# Nanobody variants against a CHC2-type zinc finger protein

The target, a zinc finger CHC2-type domain-containing protein from Pseudomonadota: MMTNQRKAARYSNTQAARKQNLNADYIKQTLAPRDLYRHELPGAPLKKHGWNDGGLCPFHSDNKPGSFRVNLATGAYKCFACGAAGADVIAFAMALYGLQFVEALAKLADDWGLAW

The starting nanobody: QVQLQESGGGLVQPGSSLRLSCAASGFEDDYDDMHWVRQAPGKGPEWVSIINEDYNFTNYATSVKGRFSISRDNPSKTLYLQMNSLRPEDSAVYYCARMGPTTSSDDFDFIFDYRGQGTQVTVSS

Computed backbone of the complex, before any changes:
């Protein structure tokens, strides 16, 4: 299991995969939510540390702008129009691309050039 | 120093109406989204409604849609919640709120760092 600094000395195994399973903690620690959301939400200003206006919601089509929010500290998202919600960038990728959990990890790692 | 101060609560019978107010002060003229949230005894906080800075987007929790109406008056820095057809399950402390930069995703439905002291609404039958 990968976590922050205690596993830093144990990070010697990051050059070699510690487990065959994809590691969600590694993805969330390595892929900054700002980078993902800047790419996925064109036009969103994304200047605050926590919750930001995310621009147009990618999960529904309507004429009510300003409904979508993303948290750049945690990766969480929430739409106050359609109810789409998730706790992190992995949940966002699952919902956006219609992927299962392991598939979303693999897609994020591939798209963002993350070692795993 | 920012302050939010709610008023207008009270004890009413089912079917009654109430209008809550929220006075904001100390904010630098940027009026972000404003929300109403409520918390009943023994329950977690519940998001009730949003109105954006430009007045052109509002939405409501399913439990109050069609009965509650949010509005704001930016010159007076005041937020309102018109509550019609009140029910016993609407009894709660009502807070006006703004989302904050430090809110974690642990309580996804309660993501507000800035809120007032609240105003009690009690609907008894």
């Amino acid at each position: 299991m990968m976590t922050n600094q205690r596993k830093a000395a144990r990070y010697s195994n990051t050059q070699a995969a510690r487990k065959q399973n994809l590691n969600a903690d590694y993805i969330k620690q390595t892929l900054a939510p700002r980078d993902l959301y800047r790419h996925e939400l064109p036009g969103a200003p994304l200047k605050k540390h926590g919750w930001n206006d995310g621009g147009l919601c990618p999960f529904h089509s309507d004429n009510k702008p300003g409904s979508f929010r993303v948290n750049l500290a945690t990766g969480a998202y929430k739409c106050f129009a359609c109810g789409a919600a998730g706790a992190d960038v992995i949940a966002f990728a699952m919902a956006l691309y219609g992927l299962q959990f392991v598939e979303a990890l693999a897609k994020l790692a591939d798209d963002w050039g993350l070692a795993w | 120093q920012v302050q939010l101060q709610e008023s207008g609560g009270g004890l009413v019978q089912p079917g009654s109406s109430l209008r809550l107010s929220c006075a904001a002060s100390g904010f630098e003229d940027d009026y972000d989204d404003m929300h109403w949230v409520r918390q009943a005894p023994g329950k977690g906080p519940e998001w009730v409604s949003i109105i954006n800075e430009d007045y052109n987007f509002t939405n409501y929790a399913t439990s109050v849609k069609g009965r509650f109406s949010i509005s704001r008056d930016n010159p007076s820095k005041t937020l309102y919640l018109q509550m019609n057809s009140l029910r016993p399950e609407d009894s709660a402390v009502y807070y006006c709120a703004r989302m904050g930069p430090t809110t974690s995703s642990d309580d996804f439905d309660f993501i507000f760092d800035y809120r007032g002291q609240g105003t009690q609404v009690t609907v008894s039958s």

The site spans target strands carrying W51, R69, K78 and A85, and target loops carrying K48, K64, S67 and F80. At the start, binder D32 and D33 form salt bridges with target K48 and R69, respectively. Binder H35, W47, I50, F57 and M99 surround target F80, while binder M99 and I111 meet target W51.

All structures and binding effects here are computed, and would need confirming by experiment. Numbering runs sequentially along each chain, and residues belong to the binder unless marked as the target's.

## Around target W51 and F80

Q: In trial 1, do D33E, F57L and G100F compromise recognition of the target?

A: Yes, predicted recognition suffers. Beforehand, D33 pairs with target R69, F57 lies against target K64, S67 and F80, and G100 grazes target W51. The variant cannot be placed reliably on the target, and no single mutation can be blamed.

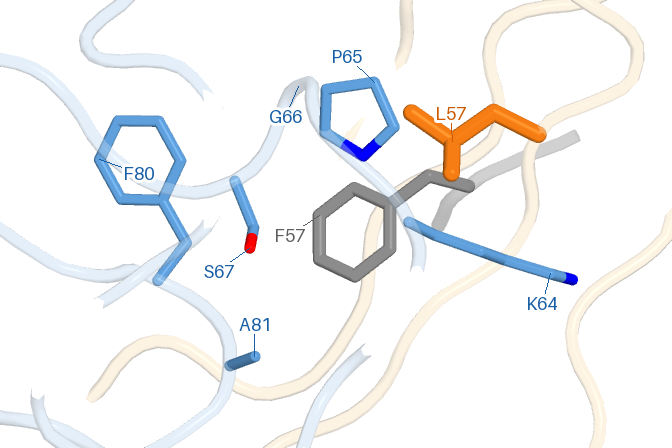
F57L is shown with the old side chain gray, the new one orange, and target residues including K64, S67 and F80 blue. Each close-up shows one of several predicted models, with close polar atoms joined by dashes; only those that persist from model to model count as bonds in the text.

Q: If we introduce M99D in trial 2, should we expect the binder to improve?

A: No, expect a decline. M99 in CDR3 rests against target W51, R69 and F80, whereas the aspartate variant has no dependable pose. A short, charged side chain probably suits these aromatic rings poorly, even with an arginine nearby.

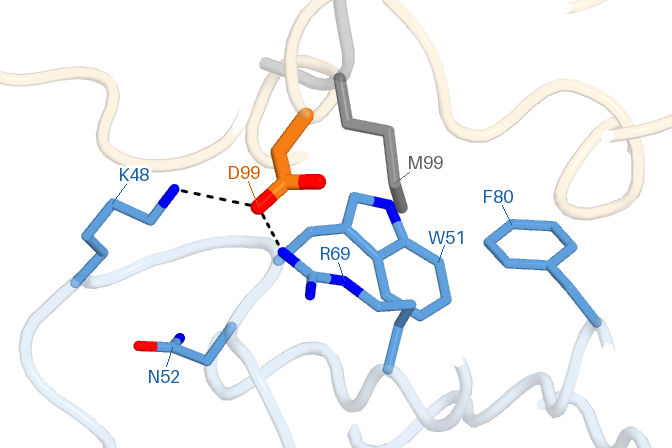
M99D is shown with target residues including W51, R69 and F80.

Q: True or false: compared with the best design so far, P101T in trial 3 changes binding very little.

A: True, as predicted here. P101 in CDR3 only brushes target G50, and threonine makes no lasting contact, so there seems little to lose. Proline stays.

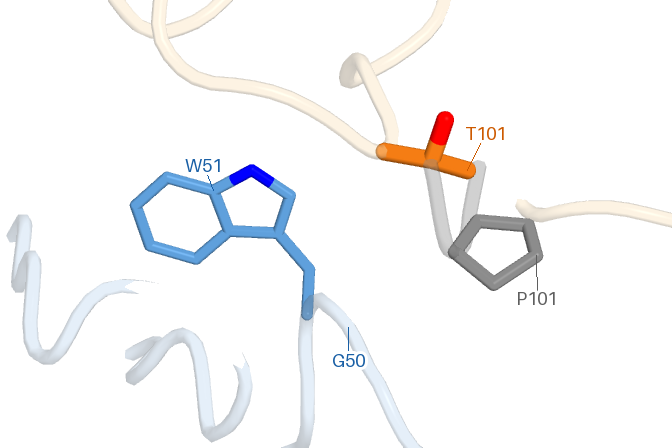
P101T is shown with target G50 and W51.

Q: In trial 4, does G100I compromise recognition?

A: Yes, computed recognition is compromised. The CDR3 glycine lightly touches target W51, and with isoleucine no convincing pose emerges. Bulk here may crowd the tryptophan or distort the loop, which would also fit G100F in trial 1.

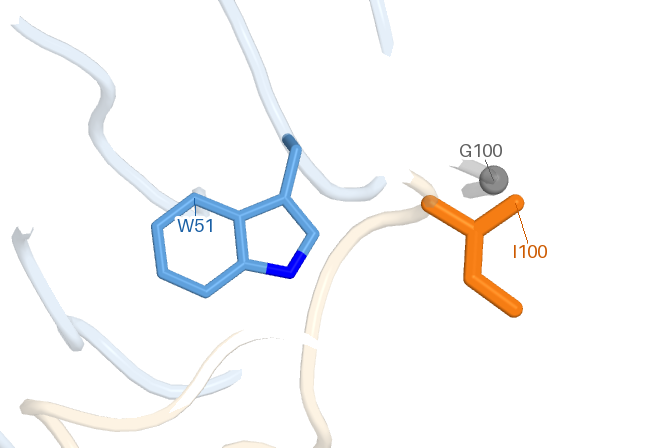
G100I is overlaid on the earlier design's pose beside target W51.

Q: Should we expect N59Y, D109E and I111V to improve the binder in trial 5?

A: No, expect no meaningful change. In CDR2, N59Y trades a hydrogen bond to the backbone of target F80 for packing against target F80 and A81. In CDR3, the shorter V111 loses target W51, and position 109 has no stable contact either way. The pose shifts, and E53 gains a salt bridge to target K48. Gains and losses may cancel, and none of these mutations is kept.

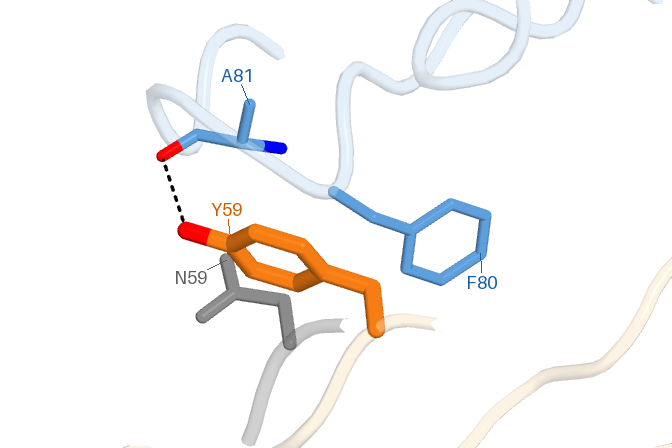
N59Y is shown with target F80 and A81.

Q: True or false: P101S in trial 6 changes binding very little.

A: True, predicted binding is about the same. Like threonine, serine gives up the faint touch on target G50, again suggesting that it matters little. The starting nanobody remains the best design so far.

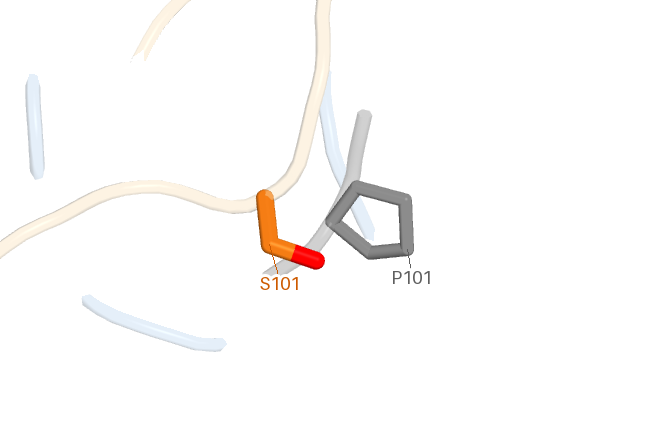
P101S is shown with the old binder overlaid on the new pose and no target residue close enough to draw.

## The CDR2 and CDR3 surfaces

Q: In trial 7, do F57T and D106V compromise recognition?

A: No, predicted recognition improves greatly, and both mutations are carried forward. In CDR2, T57 merely grazes target P65, where phenylalanine lies against target K64, S67 and F80. In CDR3, an aspartate without a steady partner becomes a valine that meets target W51 and A85, plausibly a better match for that nonpolar patch.

The pose also shifts. D33 gains a salt bridge to target K48, I50 reaches target G66, and N52 hydrogen-bonds to target D53, while F108 leaves target A85. The gain cannot be assigned to either mutation alone.

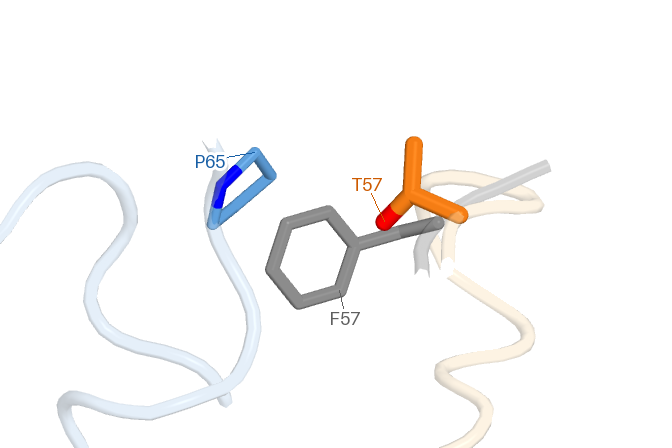
F57T is shown near target P65, with the old binder overlaid on the new pose.

Q: If we introduce T103D and F108K in trial 8, should we expect improvement?

A: No, expect a steep decline. In the best design so far, T103 makes a backbone hydrogen bond to target W51, and F108 leans on target F80. The variant has no reliable placement. Losing aromatic packing, adding charges to CDR3, or both could be responsible.

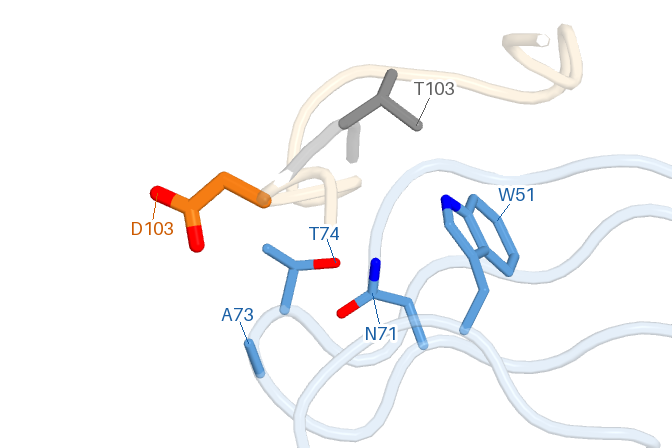
T103D is overlaid on the earlier design's pose with target W51, N71, A73 and T74.

Q: True or false: I111A in trial 9 changes binding very little.

A: False; modelled binding deteriorates sharply. I111 now sits against target W51, K78 and F80, while alanine holds none of them, so lost hydrophobic packing is the likely cause. The valine tolerated in trial 5 retains more bulk, and comes with other mutations and a different pose.

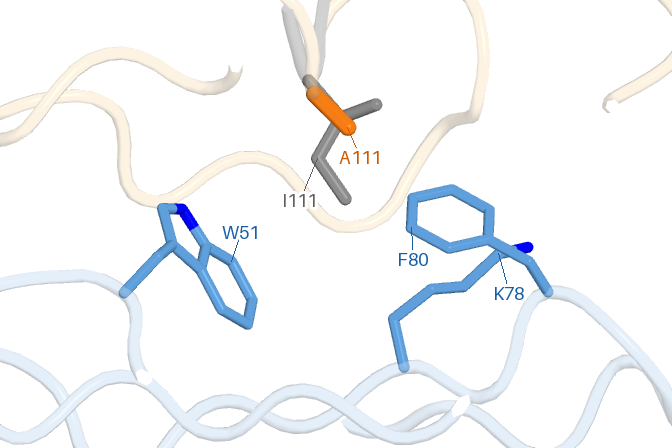
I111A is shown with target W51, K78 and F80.

Q: In trial 10, does E53D compromise recognition?

A: No, computed recognition improves, and E53D is kept. This CDR2 mutation preserves the charge on a shorter side chain. Neither residue contacts the target steadily in this comparison, although N59 gains packing against target G66. The contacts do not clearly explain the improvement.

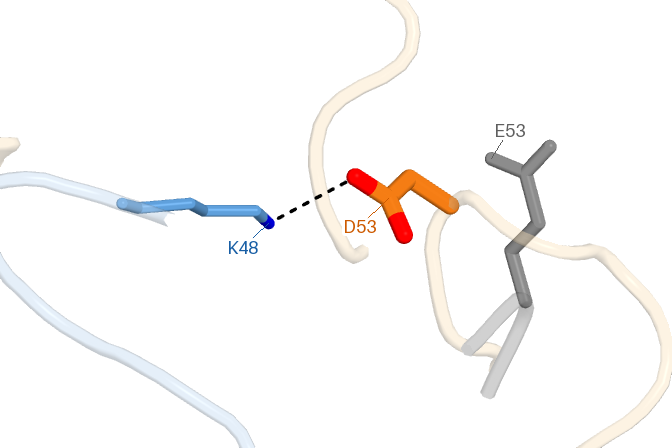
E53D is shown with target K48.

## The aromatic center and its rim

Q: Should we expect M99L to improve the binder in trial 11?

A: No, expect much the same binding. Leucine touches target W51, R69 and F80 just as methionine does. Set beside M99D, this suggests that hydrophobic bulk matters more here than exact shape. Methionine stays.

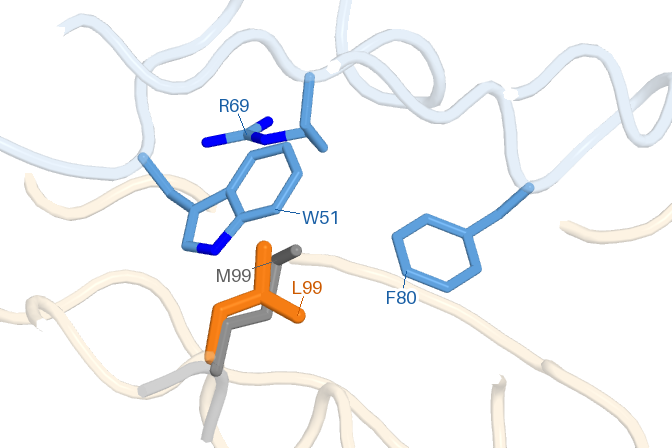
M99L is shown with target W51, R69 and F80.

Q: True or false: T58Q in trial 12 changes binding very little.

A: True, according to the prediction. Both CDR2 residues make a backbone hydrogen bond to target K64, which presumably depends little on the side chain. Threonine is retained.

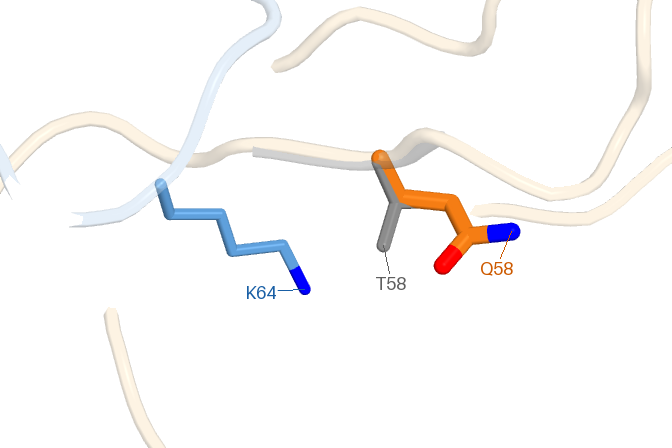
T58Q is shown with target K64.

Q: In trial 13, do E28D, Y55G and G100S compromise recognition?

A: No, predicted recognition improves, and all three are carried forward. Positions 28 in CDR1 and 55 in CDR2 lack stable target contacts before and after. S100 preserves the backbone hydrogen bond that glycine now makes to target W51, perhaps because serine is small enough to fit. Meanwhile, I111 loses target F80. These contacts leave the gain unexplained, and no mutation can take sole credit.

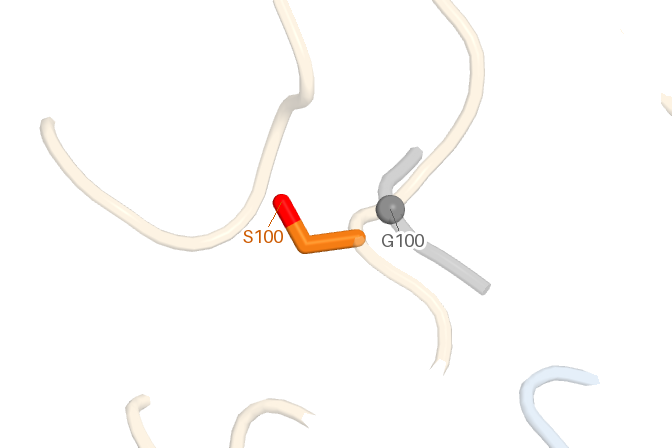
G100S is shown with no target residue close enough to draw.

Q: If we introduce T57Y, M99P and T103D in trial 14, should we expect improvement?

A: No, expect a large decline. Beforehand, T57 rests on target P65, M99 meets target W51, R69 and F80, and T103 makes a backbone hydrogen bond to target T74. The variant's pose is uncertain. Tyrosine may crowd the rim, and proline may distort CDR3. T103D also appears in trial 8, but is never tested alone.

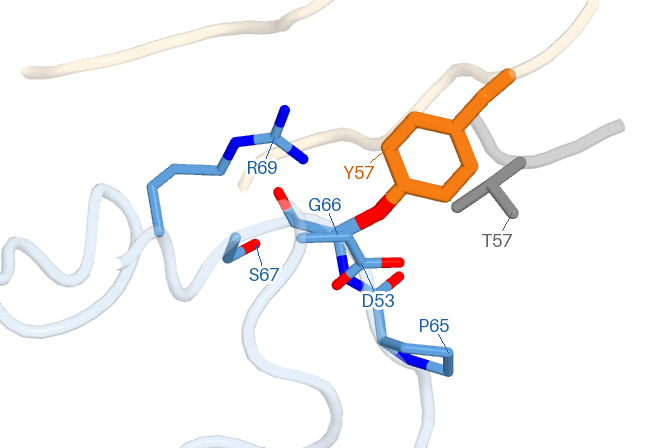
T57Y is shown with target D53, P65, G66, S67 and R69.

Q: True or false: made on the best design so far, M99L in trial 15 changes binding very little.

A: True, computed binding hardly moves. Leucine again preserves packing against target W51, R69 and F80. V106 gains contact with target G86 without evident benefit, and the mutation is not kept.

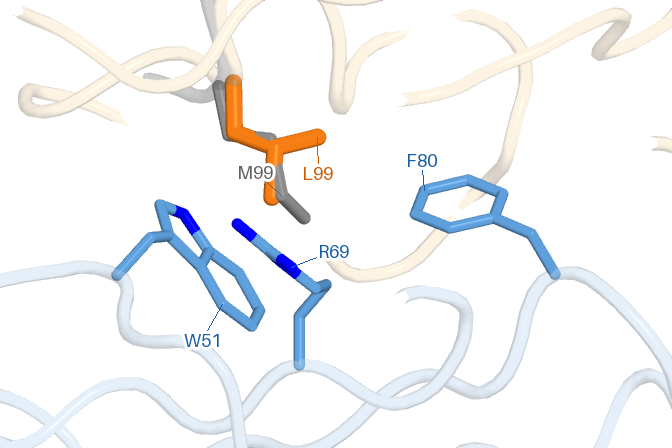
M99L is shown among target W51, R69 and F80.

## The whole interface

The best design overall comes from trial 13 and carries E28D, E53D, Y55G, F57T, G100S and D106V. It is predicted to bind far better than the start, with a confidently modelled interface.

Its sequence: QVQLQESGGGLVQPGSSLRLSCAASGFDDDYDDMHWVRQAPGKGPEWVSIINDDGNTTNYATSVKGRFSISRDNPSKTLYLQMNSLRPEDSAVYYCARMSPTTSSVDFDFIFDYRGQGTQVTVSS

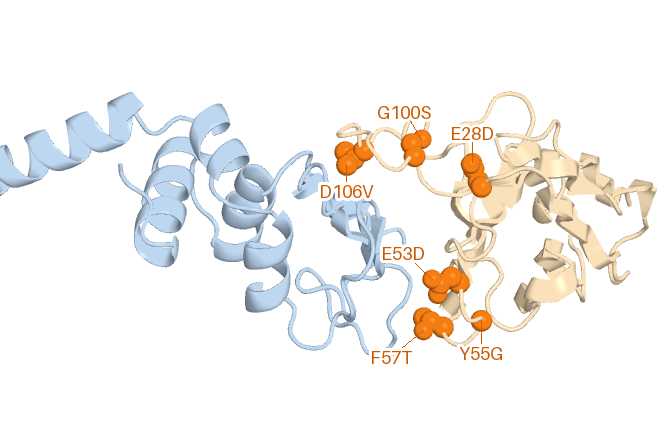
The final complex shows the target in pale blue and the binder in pale orange, with side chains that differ from the start as orange spheres.

The predictions favor hydrophobic cover for target W51 and F80: methionine or leucine at 99 and isoleucine at 111, with H35, W47, F108 and F112 around target F80. Acidic D32, D33 and D53 pair with target K48 in the final model, and D33 also with target R69.

At the rim, the predictions favor a small threonine at 57 together with a nonpolar valine at 106, which end up against target P65 and A85, respectively. Positions 58, 59, 100, 101 and 103 add hydrogen bonds involving backbone atoms, and 100 appears to suit a small residue such as glycine or serine.

The predictions argue against aspartate at 99, bulk at 100 and shortening 111 to alanine. Charges at 103 and 108, proline at 99 and tyrosine at 57 are also suspect, though only on the evidence of combined mutations.